# A minibinder against a Chryseobacterium thioredoxin-like protein

The binder covered a stretch of loops and helices on a thioredoxin-like protein from the Chryseobacterium group, where aromatic and aliphatic side chains lay among mostly basic charges. All structures were computer models, and the effects on binding were predicted from them rather than measured.

Target sequence: MKTKITTSILLLFFTFSFSQQKYDDWEIAKKESQISNKKILIILTGSEWCKPCVKMEKNVIENTEFISYANLNLIILEINLKRHMDYDTKLVKDYVYFRDKYQANSLPSLILVNSEGKEISKISTGLNSLEKIMKELIKYK

Starting binder: DEKEKELKKLSKKLEMKLFQIMAMIKNLRNDDDDDDGDDDEDEEILEEFMQEFQEDLEEFLKAAQ

This is the structural model for those sequences.
């Protein structure tokens, strides 16, 4: 009985520790940012068709160092344009809104904002480098 | 009225597809040479977007008649 209970608790903890929470709706991300007092990292990407976005996904977003940091310190808002999609959707409207608001015309783009949407930092180059991204994010911890 | 709504919808679609095409073209010029075989795949994806853009443009022009 002890071993079964301990194993179940460890499995729950293990899955929670590796799970990355991503939001795709601004109002939800804003609310979570305000509750947790965490900044929001907006990820504008196209991971099915955009080669630098694929590299960022592999080298940074899926890296356990980034996942651990983001789970503890950030609210992730990800707007990921699909290869085949309807262009009359909330996804595309949100992408255009954030691109234009932050003048984030590079793909991919990372924009660090406060809970009110004020830009703190924007990273538009070198997004396949975990070191560069983490160095920038840690500045605003 | 309904014609204007359709033209606006098609225009926004064209703008967004052009944005995606321009992003892909800019990427082909950058110093991202890590994967040698990916250049052919990148060109195929770009060609598909260009073909879809041309088809959408033809649809827009027909609707504007």
């Amino acid at each position: 009985m002890k071993t079964k209970i301990t194993t179940s608790i460890l499995l729950l903890f293990f899955t929670f520790s590796f799970s990355q929470q991503k939001y795709d709706d601004w109002e939800i991300a804003k609310k979570e940012s305000q509750i947790s007092n965490k900044k929001i990292l907006i990820i504008l990407t196209g991971s099915e068709w955009c080669k630098p976005c694929v590299k960022m996904e592999k080298n940074v977003i899926e890296n356990t160092e980034f996942i651990s940091y983001a789970n503890l310190n950030l609210i992730i808002l990800e707007i990921n344009l699909k290869r085949h999609m309807d262009y009359d959707t909330k996804l595309v409207k949100d992408y255009v809104y954030f691109r234009d608001k932050y003048q984030a015309n590079s793909l991919p783009s990372l924009i660090l904002v406060n809970s009110e949407g004020k830009e703190i930092s924007k990273i538009s180059t070198g997004l396949n480098s975990l070191e560069k991204i983490m160095k920038e994010l840690i500045k605003y911890k | 009225d309904e014609k204007e709504k359709e033209l606006k919808k098609l225009s926004k679609k064209l703008e967004m597809k052009l944005f995606q095409i321009m992003a892909m073209i800019k990427n082909l010029r950058n110093d991202d040479d890590d994967d040698d075989g990916d250049d052919d795949e990148d060109e195929e994806i770009l060609e598909e977007f260009m073909q879809e853009f041309q088809e959408d443009l033809e649809e827009f022009l027909k609707a504007a008649q």

The binder's first helix ran across target W49, Y87 and Y95, while its acidic second helix faced target K51 and R83. Each mutant was made from the running best, initially this design, and compared with it.

## Where the two helices meet the target

The first mutant was N27V/E52D. Binder N27, in the first helix, rested against target P52, and binder E52, in the second, formed a salt bridge with target R83. Predicted affinity was much lower. V27 still met the proline, but D52 had no lasting contact. The shorter acid may have fallen short of the arginine, though the valine could share the blame.

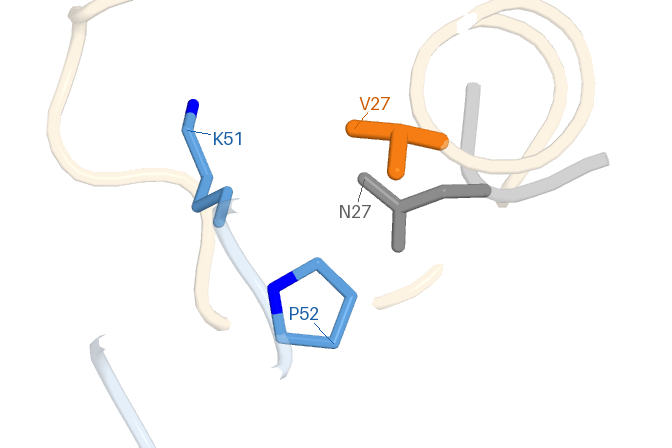
N27V beside target K51 and P52, with the old side chain gray, the new one orange and target residues blue. In every panel, a dashed line is a polar contact in that particular model; the text follows the consensus of the predictions, so the two can differ.

In A23K/D42L, the first-helix alanine had touched target L107, and the second-helix aspartate had paired with target K51. The combination was predicted to be severely damaging, and the binder could not be placed reliably. Burying a charge near the leucine and removing the lysine's partner were both plausible causes.

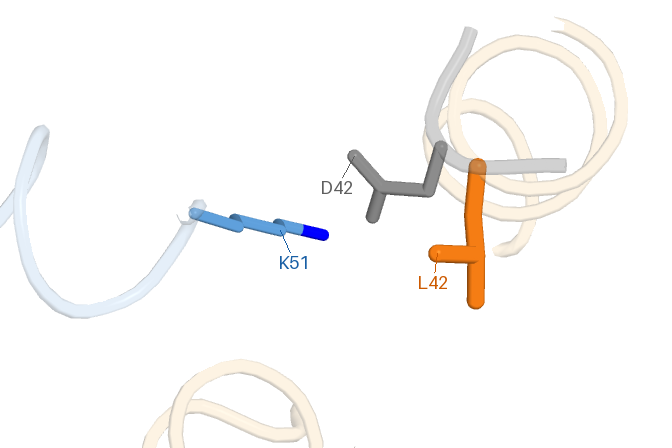
D42L near target K51, with the mutant laid onto the earlier pose.

K12F replaced a first-helix lysine that had no persistent contact with the target. It was predicted to be advantageous and became the running best. F12 settled against target V92 and V96, although binder F19 left target N105 and binder A23 left target L107. The ring probably covered a nonpolar patch that the lysine had left unused.

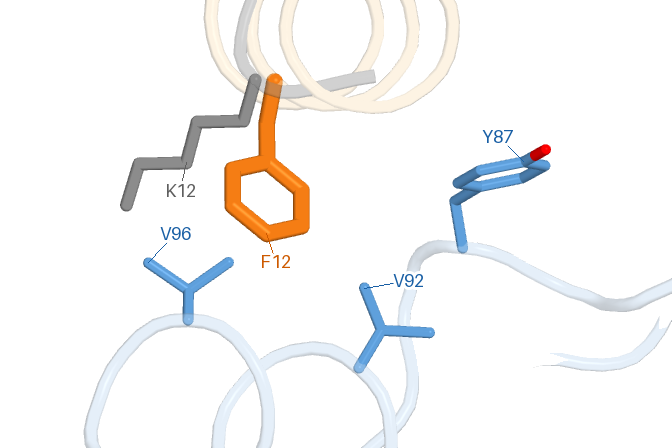
K12F with target Y87, V92 and V96.

E48R reversed the charge of a second-helix residue that formed a salt bridge with target R83. Predicted affinity fell sharply. R48 only grazed target H84, and an attraction to the target's arginine had presumably become a repulsion.

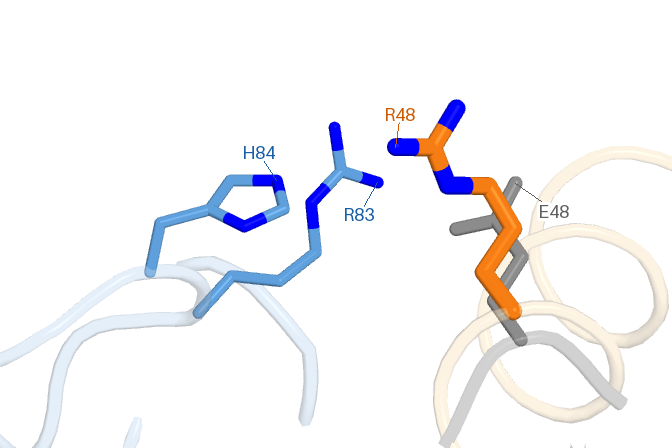
E48R with target R83 and H84.

K17S/D42Q altered a first-helix lysine lying against target Y87 and the aspartate paired with target K51. The mutant was predicted to be very damaging. S17 hydrogen-bonded to the tyrosine, while Q42 leaned on the lysine and bonded to the backbone of target W49. Elsewhere, binder K9 lost its salt bridge to target D88. The new hydrogen bonds apparently did not offset the losses, but neither replacement could be singled out.

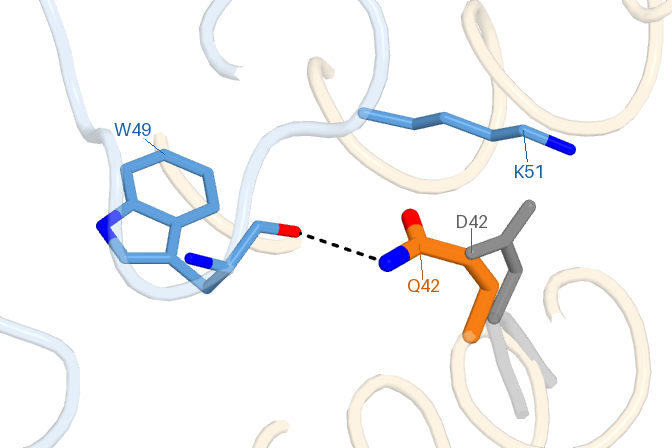
D42Q with target W49 and K51.

## The surface around target Y87

K9R/F19S changed two first-helix residues: the lysine paired with target D88, and the phenylalanine nestled among target Y95, R99 and L107. Predicted affinity was lower. R9 hardly reached the aspartate, and S19 offered only a hydrogen bond to target R99. Losing either the ion pair or the aromatic packing could account for the drop.

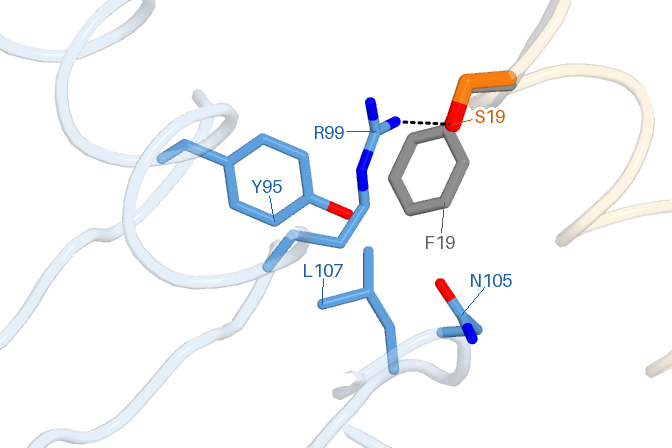
F19S with target Y95, R99, N105 and L107.

Next came Q20M/N27D. Binder Q20, midway along the first helix, lay against target W49 and Y87 and hydrogen-bonded to the latter, while binder N27 touched target P52. The pair was predicted to be tolerated, with no clear gain, and was not kept. M20 lost the hydrogen bond but added target L81 and M85 to its neighbors, and D27 stayed on the proline. Better nonpolar packing may have been offset by the lost bond or the added charge.

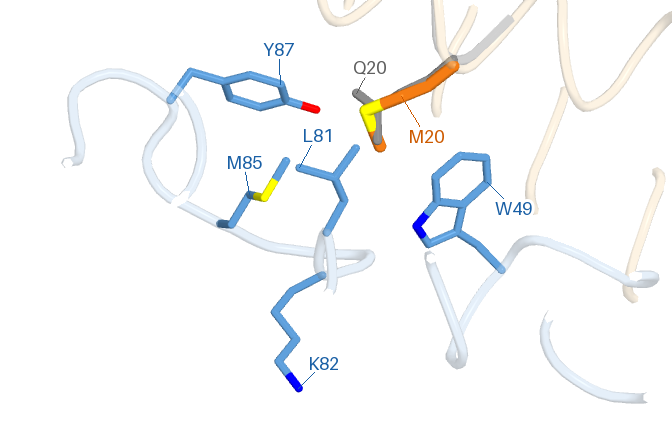
Q20M with target W49, L81, M85 and Y87.

K17F put an aromatic ring in place of the lysine lying against target Y87. Predicted affinity dropped steeply, and no dependable binding arrangement emerged. A rigid ring may have fitted poorly where a flexible chain had lain, but there were no contacts to confirm this.

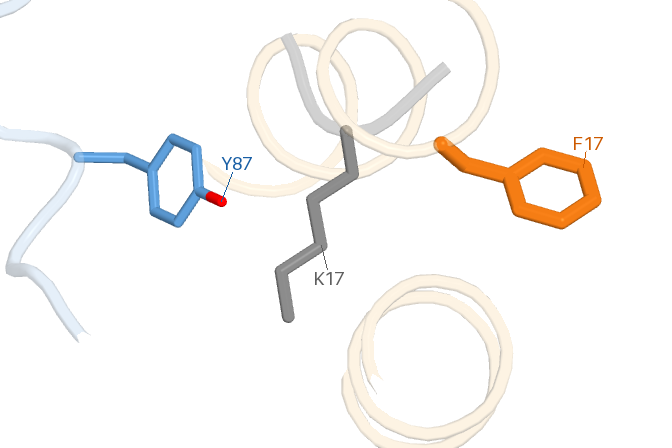
K17F near target Y87, with the mutant laid onto the earlier pose.

One helical turn earlier, binder K13 also touched target Y87. K13R left predicted affinity about the same, and the running best stood. The arginine maintained the contact, as might be expected of another long, basic side chain.

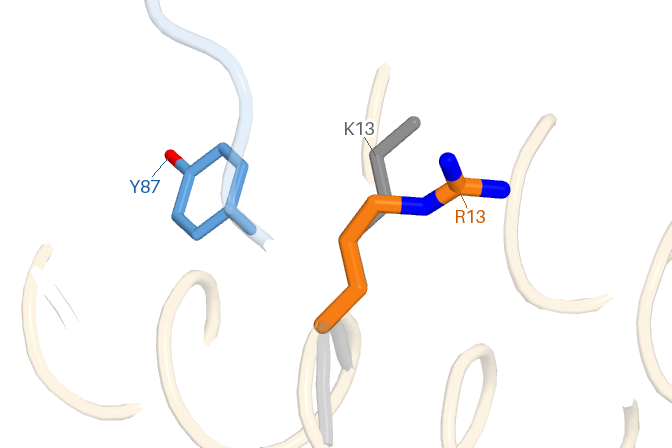
K13R beside target Y87.

K13T exchanged that same lysine on target Y87 for a short, uncharged residue. It too was predicted to be tolerated, without displacing the running best. Threonine still reached the ring, suggesting that neither length nor charge mattered much here.

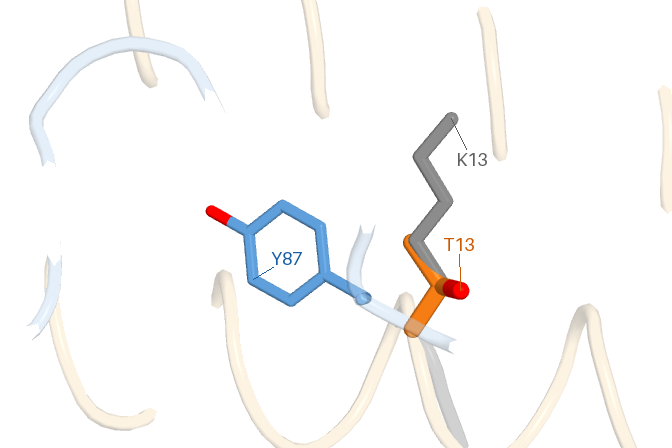
K13T beside target Y87.

Q20N/E48D shortened both the binder glutamine on target W49 and Y87 and the binder glutamate paired with target R83. This was predicted to be highly damaging, and the binder's placement became uncertain. Both functional groups were retained, so lost reach at one or both sites was a likely explanation.

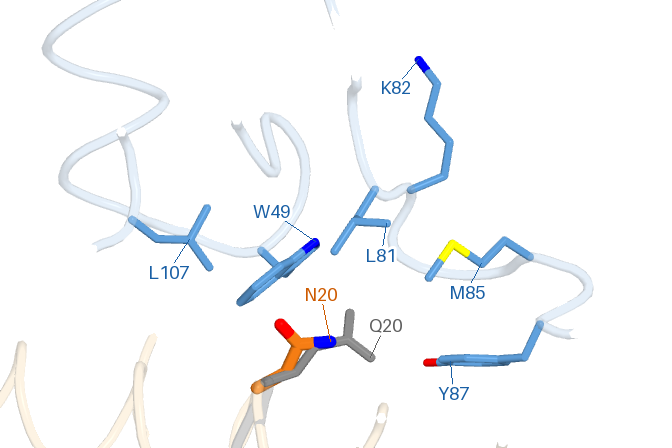
Q20N near target W49, M85 and Y87, with the mutant laid onto the earlier pose.

K17R kept the positive charge of the lysine resting on target Y87. Predicted affinity was far lower. R17 both touched and hydrogen-bonded to the tyrosine, but binder Q20 shifted from that ring toward the backbone of target K82 and R83. Binder K9 also lost its salt bridge to target D88, and binder F19 left target R99. Accommodating the larger headgroup may have disturbed the seating of the helix.

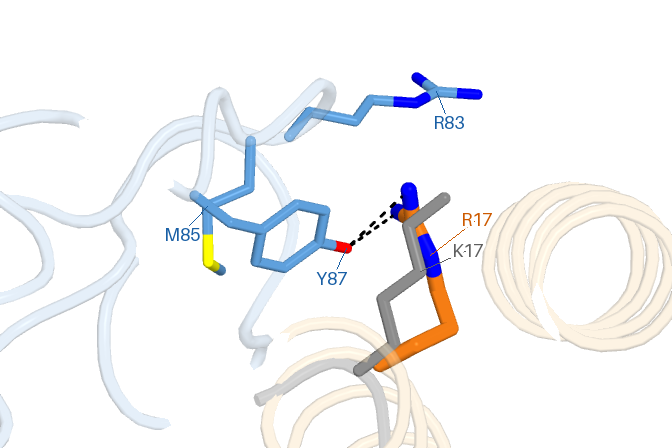
K17R with target R83, M85 and Y87.

## Around target W49 and along the first helix

Q20M/D42Q combined replacements of the glutamine on target W49 and Y87 and the aspartate paired with target K51. Predicted affinity was higher, and this mutant, still carrying F12, became the running best. M20 nestled among target W49, L81, M85 and Y87. Q42 traded the salt bridge for a hydrogen bond to the backbone of target W49 while resting against target K51. Binder F12 also reached target K93, and binder A23 regained target L107. Fuller packing and the backbone bond may both have helped, but neither replacement was tested alone.

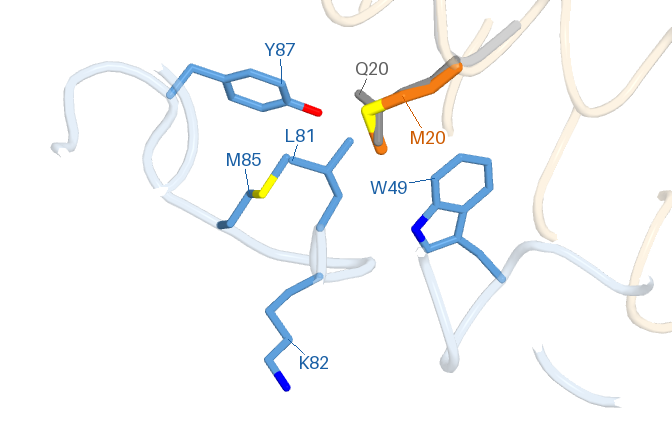
Q20M among target W49, L81, M85 and Y87.

K9A/M20A trimmed the lysine paired with target D88 and the methionine in that nonpolar cluster. The mutant was predicted to be strongly damaging. A9 made no sustained contact, and A20 reached only target W49. The lost salt bridge and the emptied space probably both cost something, in unknown proportions.

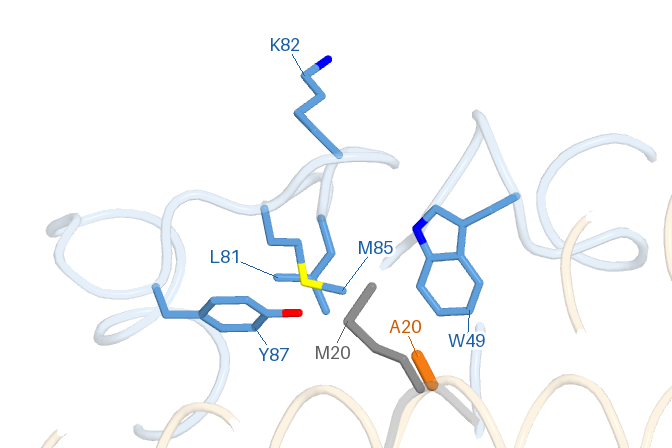
M20A with target W49, L81, M85 and Y87.

K17S, now on its own, shortened the lysine lying along target Y87. Predicted affinity declined. The serine scarcely met the ring, and binder M16 and M20 both lost target L81. Taken with the phenylalanine and arginine results, this suggested that lysine's long, slender chain helped seat the helix.

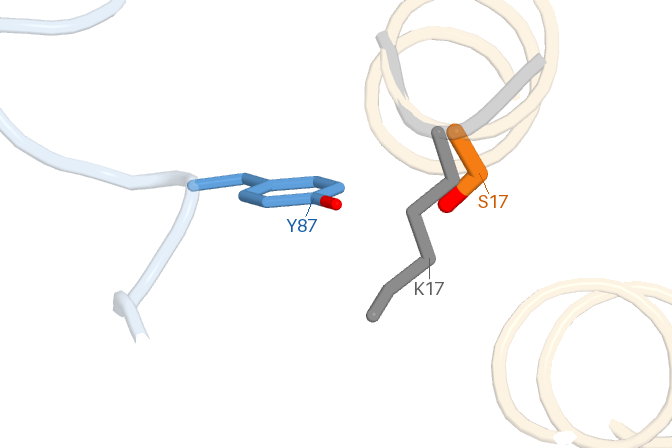
K17S beside target Y87.

Q42Y replaced the glutamine that bonded to the backbone of target W49 and touched target K51. Predicted affinity was essentially unchanged, so the glutamine stayed. Y42 lay against both residues, and its broader surface may have compensated for the missing hydrogen bond.

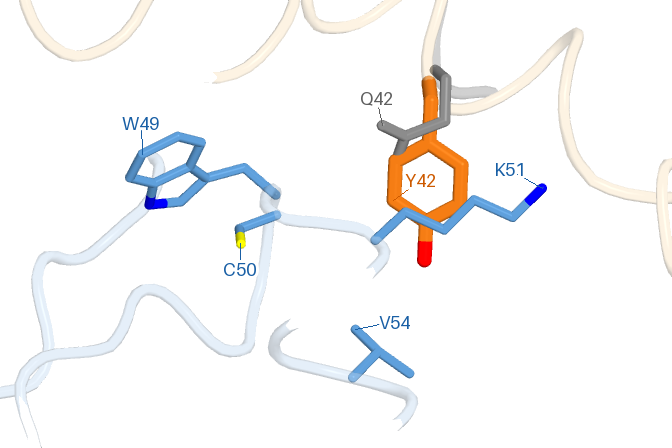
Q42Y with target W49, C50, K51 and V54.

A23Q enlarged the alanine touching target L107. The replacement was predicted to be tolerated and was not carried forward. Q23 met target W49 and hydrogen-bonded to the backbone of target N105 and L107. These bonds may have only repaid the cost of taking the amide out of water.

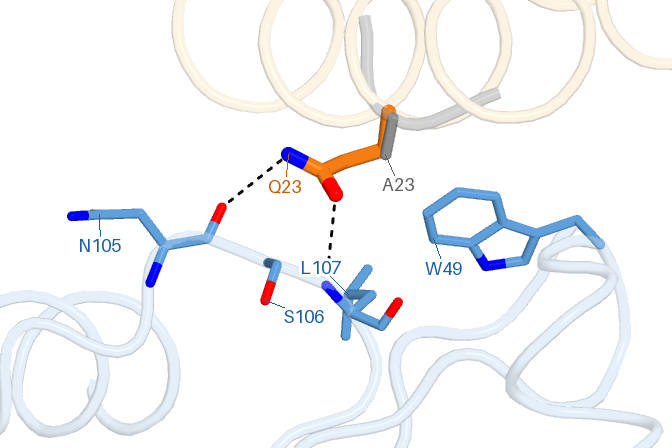
A23Q with target W49, N105, S106 and L107.

E15D shortened a first-helix glutamate with no consistent target contact. It was predicted to be neutral, leaving the running best in place. D15 likewise stayed clear of the target, which probably explained the indifference.

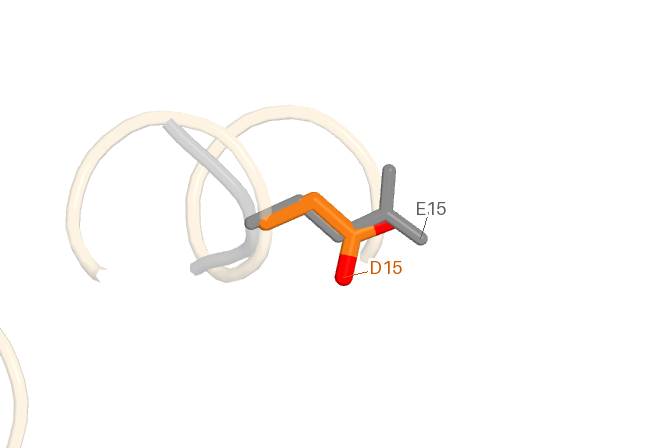
E15D, with no target residue close enough to be drawn.

## What the target favors

The best design overall was K12F/Q20M/D42Q, with a confidently modelled interface and higher predicted affinity than the starting binder.

Final binder: DEKEKELKKLSFKLEMKLFMIMAMIKNLRNDDDDDDGDDDEQEEILEEFMQEFQEDLEEFLKAAQ

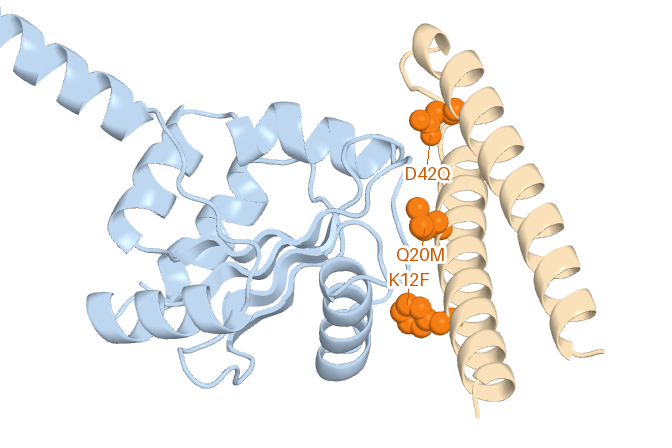
The final complex, with the target pale blue, the binder pale orange and the side chains changed from the start as orange spheres.

The predictions favored a nonpolar face on the binder's first helix. F12 covered target V92 and V96, the clearest gain from a single replacement, while M16, F19 and M20 continued that face across target Y87, Y95 and W49. Binder position 17 preferred lysine to serine, arginine or phenylalanine. On the second helix, E48 supplied an acid for target R83, and glutamine or tyrosine served at position 42. Binder positions 13, 15 and 23 accepted some variation without predicted gain.

The predictions argued against a positive charge at binder position 48 and against replacing binder K17. Less certainly, because these changes came in pairs, they also disfavored shortening binder residues 19, 20, 48 or 52, putting lysine at 23 or leucine at 42, and losing the salt bridge from binder K9 to target D88.